The surface that this nanobody covers on its target, a phage tail protein, is largely helical and mixes nonpolar side chains with acidic and amide groups.

The target sequence is MKIKVSQLSNRVHEVKRSNRNMEKMYDLQLMMAKADDIADMEPVEIIKIQRDMLHDSIDFLTTVLGLNKQETEKLGDLEFADTIQAVNYTFERMMGMSDEDIDLAAKKQDASKSKD

The starting nanobody is QVQLQESGGGTVQPGGSLKLSCSAAPEDASRFKIVGWFRQAPGQEREFVAGIRRAFDITYYADSVKGRFTISRDNAMNAVYLQMNSVKAEDTAVYYCAATTRTVLQPYISLMEYWGQGTQVTVSS

Structures and binding effects here are all computational estimates, untested by experiment. Residues are numbered sequentially along each chain, not by an antibody scheme. Each round makes one mutation in the working design, the best binder so far.

What happens on changing tyrosine 108 to isoleucine? This residue in the binder's CDR3 loop hydrogen-bonds to target Glu92 and rests against Glu92, Ala105 and Ala106. The modelled interface deteriorates sharply, and the nanobody can no longer be placed reliably. Losing the hydroxyl, the broad ring or both is the likely cause.

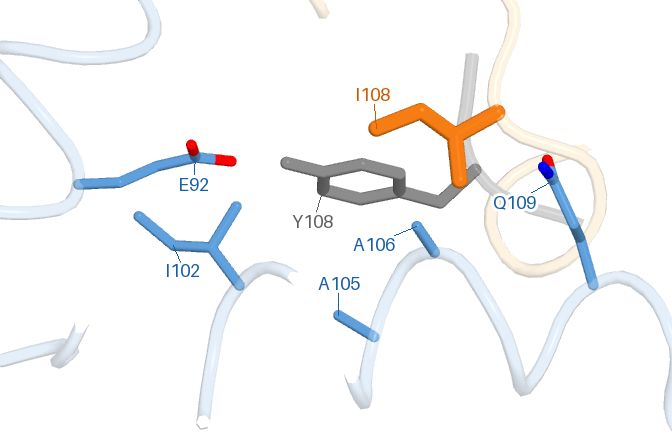
Tyrosine 108 to isoleucine, with the old side chain gray, the new one orange, and target residues including Glu92, Ala105 and Ala106 blue. Each close-up shows one of several predicted models, with close polar atoms joined by dashes; the discussion ignores those that don't recur across predictions.

How does tyrosine 108 to valine fare at the same site? It is expected to reduce affinity greatly and yields no dependable pose. Valine is smaller still, and probably can neither reach target Glu92 nor cover the alanines.

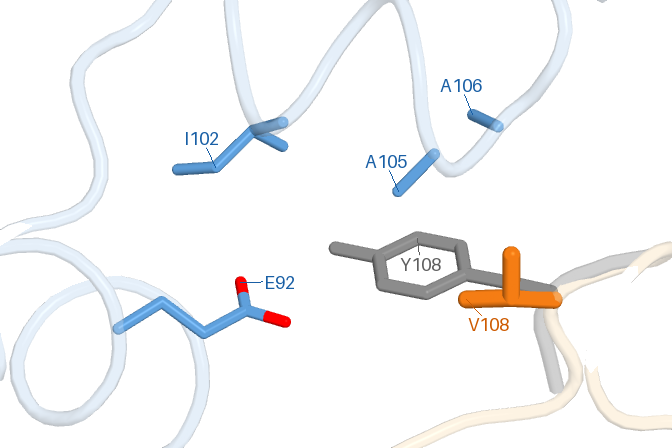
Tyrosine 108 to valine, overlaid on the earlier pose near target Glu92, Ala105 and Ala106.

What about glutamine 106 to tyrosine, at a CDR3 residue that hydrogen-bonds to target Gln85? The modelled interface deteriorates badly, leaving the binding geometry uncertain. Tyrosine can also form hydrogen bonds, but its rigid ring may not fit where a flexible amide does.

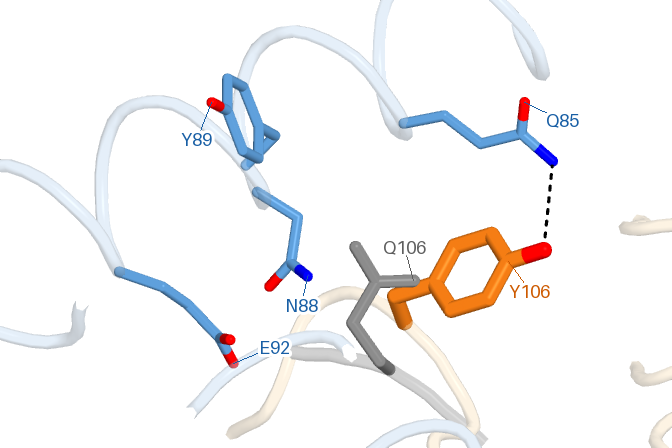
Glutamine 106 to tyrosine, with target Gln85, Asn88, Tyr89 and Glu92.

In CDR2, what follows from phenylalanine 56 to glutamate? The ring sits among target Ala35, Ile46, Ile49, Gln50 and Met53. A large reduction in affinity is expected, and no trustworthy complex emerges. Burying a charge in this mostly nonpolar patch is presumably costly.

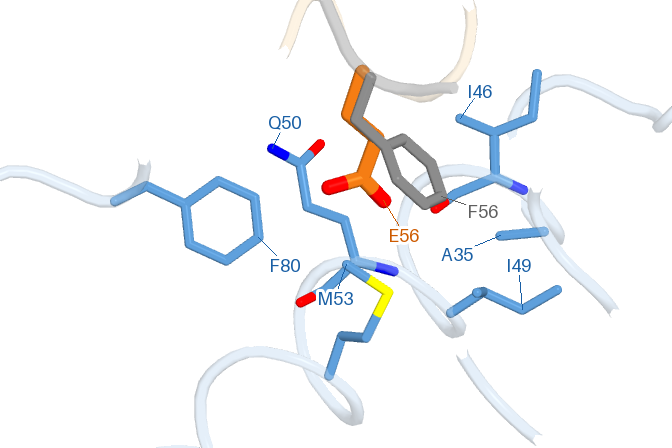
Phenylalanine 56 to glutamate, overlaid on the earlier pose near target Ile46, Ile49 and Met53.

What does tyrosine 108 to leucine do beside target Glu92, Ala105 and Ala106? The modelled interface deteriorates severely, with no settled placement. Leucine branches farther from the backbone than isoleucine or valine, so the shared problem seems to be the missing ring and hydroxyl more than the branching.

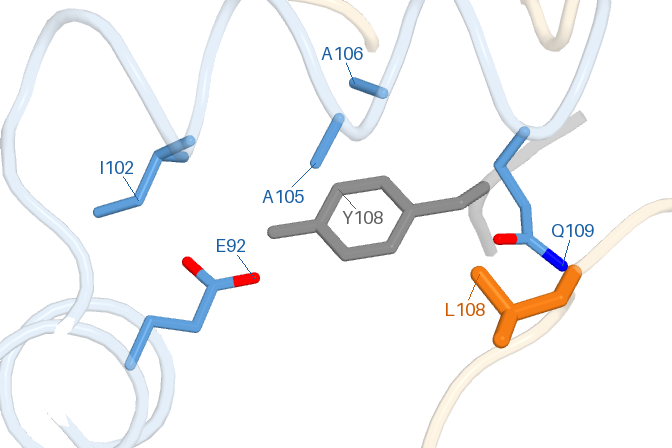
Tyrosine 108 to leucine, with target Glu92, Ala105 and Ala106.

How is phenylalanine 56 to leucine received by the target's nonpolar patch around Ile49 and Met53? Predicted affinity is about the same, and the working design keeps phenylalanine. Leucine touches only target Gln50 and Met53, but its hydrophobic bulk apparently suffices.

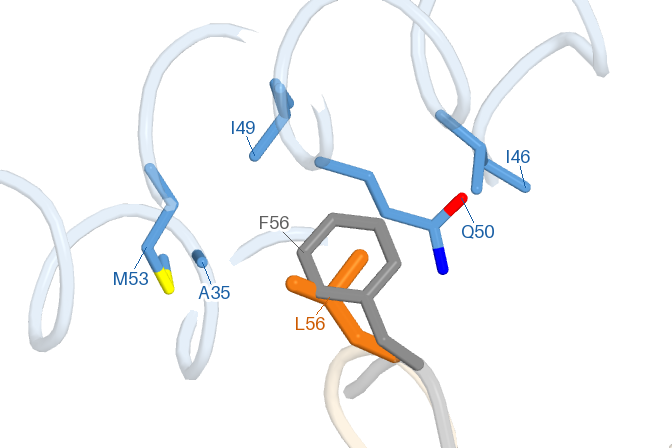
Phenylalanine 56 to leucine, with target Ile49, Gln50 and Met53.

What is the effect of arginine 53 to leucine, where CDR2 forms a salt bridge with target Asp36? The mutation is expected to reduce affinity, and the pose becomes doubtful. Leucine cannot pair with a carboxylate, which plausibly explains the loss.

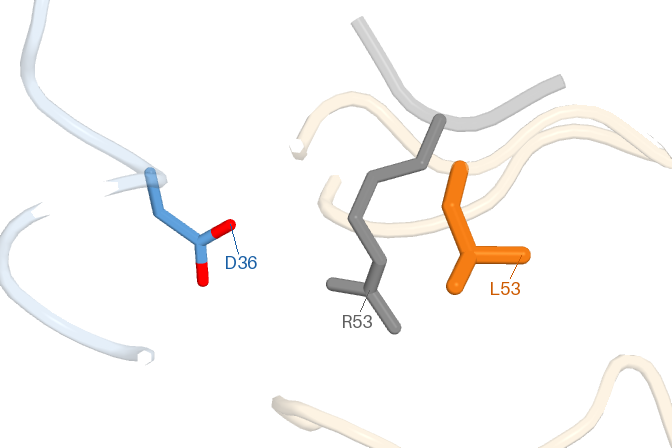
Arginine 53 to leucine, with target Asp36.

What comes of threonine 59 to aspartate, at a CDR2 residue that only grazes target Ala81? The modelled interface deteriorates greatly, and no reliable arrangement is found. So slight a contact does not explain this, though added negative charge may be unwelcome near an acidic surface.

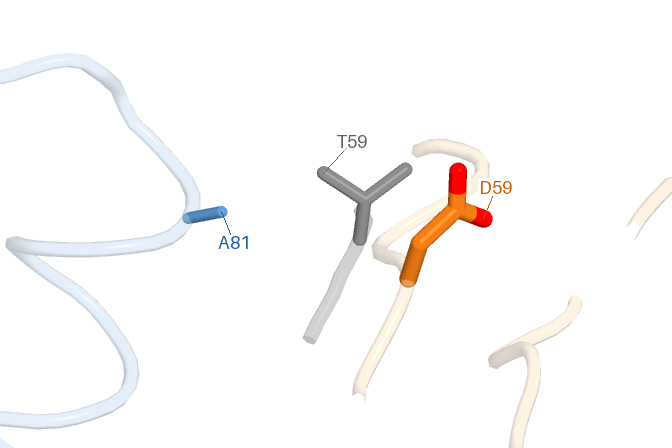
Threonine 59 to aspartate, with target Ala81.

And serine 110 to histidine, at a CDR3 residue that just brushes target Ala105? The modelled interface improves greatly, and this becomes the working design. His110 lies against target Lys108. Elsewhere, binder Gln106 gains contact with target Glu92, while binder Tyr60 slips from target Gln85. The larger side chain probably spans a gap that serine leaves open.

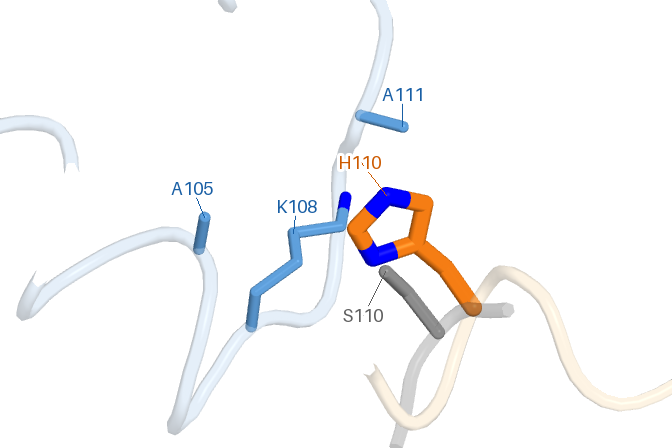
Serine 110 to histidine, with target Ala105, Lys108 and Ala111.

With His110 in place, what does threonine 103 to serine do? This CDR3 threonine leans on target Ala33. The mutation is expected to enhance affinity and is carried forward. Ser103 hydrogen-bonds to target Asp36, although binder Gln106 loses its contact with target Glu92. Shedding the methyl group may free the hydroxyl to face the carboxylate.

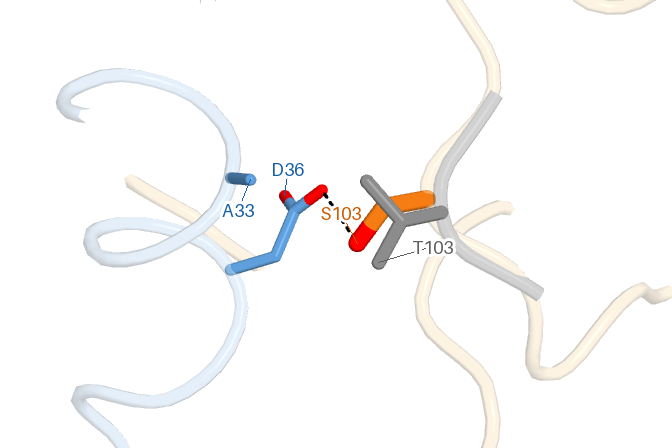
Threonine 103 to serine, with target Ala33 and Asp36.

Where does tyrosine 60 to glutamine lead? This CDR2 tyrosine has an on-and-off contact with target Gln85. The modelled interface improves, so the mutation joins the working design. Gln60 rests against Gln85, and binder Gln106 again meets target Glu92. A flexible amide may suit this polar spot better than a ring, though the contacts do not settle the reason.

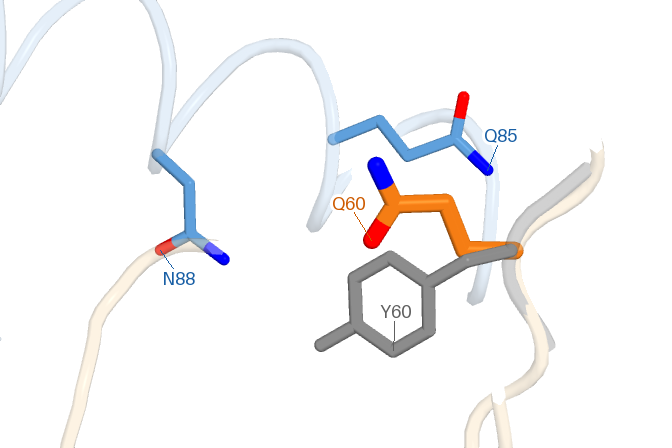
Tyrosine 60 to glutamine, with target Gln85 and Asn88.

How does the design respond to alanine 55 to histidine, where CDR2 meets target Ala35? Affinity is expected to fall steeply, the nanobody's position is unresolved, and alanine stays. There is probably too little room for a ring.

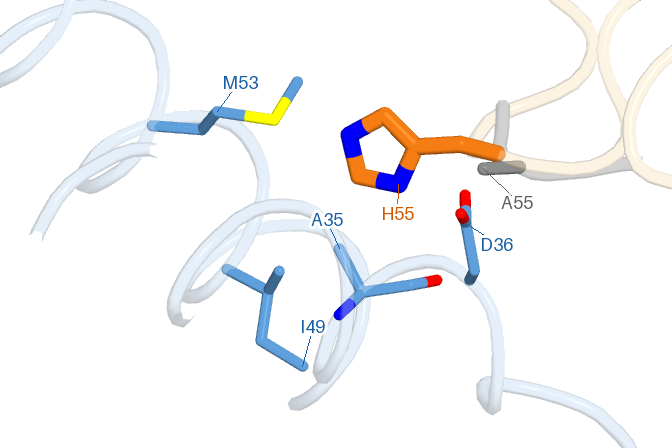
Alanine 55 to histidine, with target Ala35, Asp36, Ile49 and Met53.

What results from leucine 105 to methionine? This CDR3 leucine touches target Asn88, Phe91 and Met95, and its backbone hydrogen-bonds to Asn88. The modelled interface holds roughly steady, so leucine remains. Methionine keeps the hydrogen bond and the contacts with Phe91 and Met95, suggesting that a similar nonpolar chain serves equally.

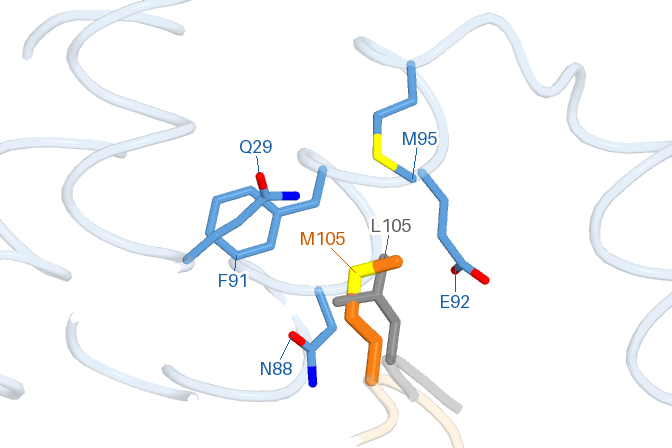
Leucine 105 to methionine, with target Asn88, Phe91 and Met95.

What about leucine 105 to phenylalanine, among those same neighbors? Expected affinity is essentially unchanged, and the mutation is not adopted. Phe105 retains the backbone bond and the contact with target Phe91, and reaches target Gln29 and Met32. It gives up side-chain packing against target Asn88 and Met95, while binder Ala55 parts from target Ala35. Gains and losses may cancel.

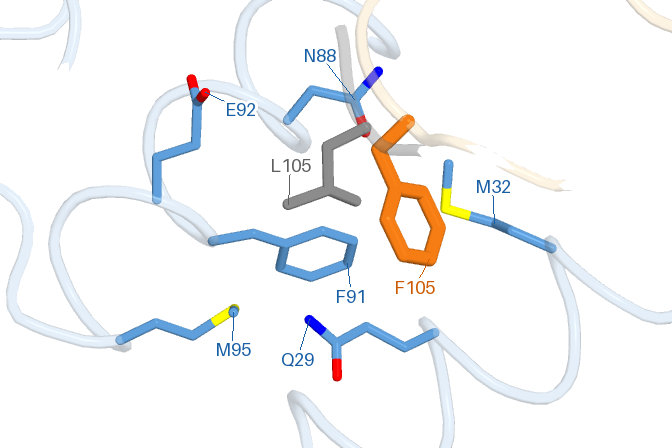
Leucine 105 to phenylalanine, with target Gln29, Met32, Asn88 and Phe91.

How does phenylalanine 56 to threonine turn out? The ring now touches target Phe80 as well as Ala35, Ile46, Ile49, Gln50 and Met53. The modelled interface deteriorates markedly, without a credible pose, and phenylalanine stays. Unlike leucine, threonine is probably too small and polar for this patch.

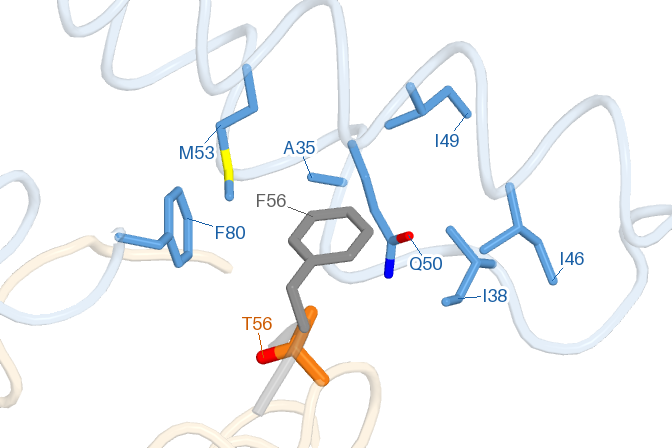
Phenylalanine 56 to threonine, with target Ile46, Ile49, Met53 and Phe80.

The best design overall combines serine 110 to histidine, threonine 103 to serine and tyrosine 60 to glutamine. Its modelled interface is greatly improved over the start and is predicted with confidence.

Its sequence is QVQLQESGGGTVQPGGSLKLSCSAAPEDASRFKIVGWFRQAPGQEREFVAGIRRAFDITQYADSVKGRFTISRDNAMNAVYLQMNSVKAEDTAVYYCAATTRSVLQPYIHLMEYWGQGTQVTVSS

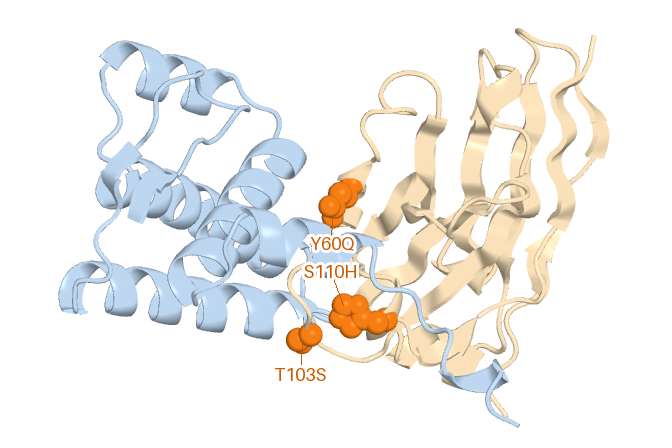
The whole final complex, with the target pale blue, the binder pale orange and the mutated side chains as orange spheres.

Against this target, the predictions favor a binder with two anchors. Position 56 needs a sizeable hydrophobic side chain, phenylalanine or leucine, for the patch around target Ile49 and Met53. Position 108 favors tyrosine, which both hydrogen-bonds to target Glu92 and covers Ala105 and Ala106. Binder position 105 is more tolerant: leucine, methionine and phenylalanine all meet target Phe91 and keep the backbone bond to Asn88.

Around these, the models favor polar partners: binder His110 against target Lys108 and the Ala105 backbone, Ser103 bonded to target Asp36, Gln60 beside target Gln85, and Gln106, which ends up hydrogen-bonded to target Glu92. Arginine is preferred to leucine at binder position 53, although its salt bridge is absent from the final model.

The binder changes that the predictions disfavor are glutamate or threonine at 56, branched aliphatic side chains at 108, aspartate at 59, and the bulky rings of histidine at 55 and tyrosine at 106.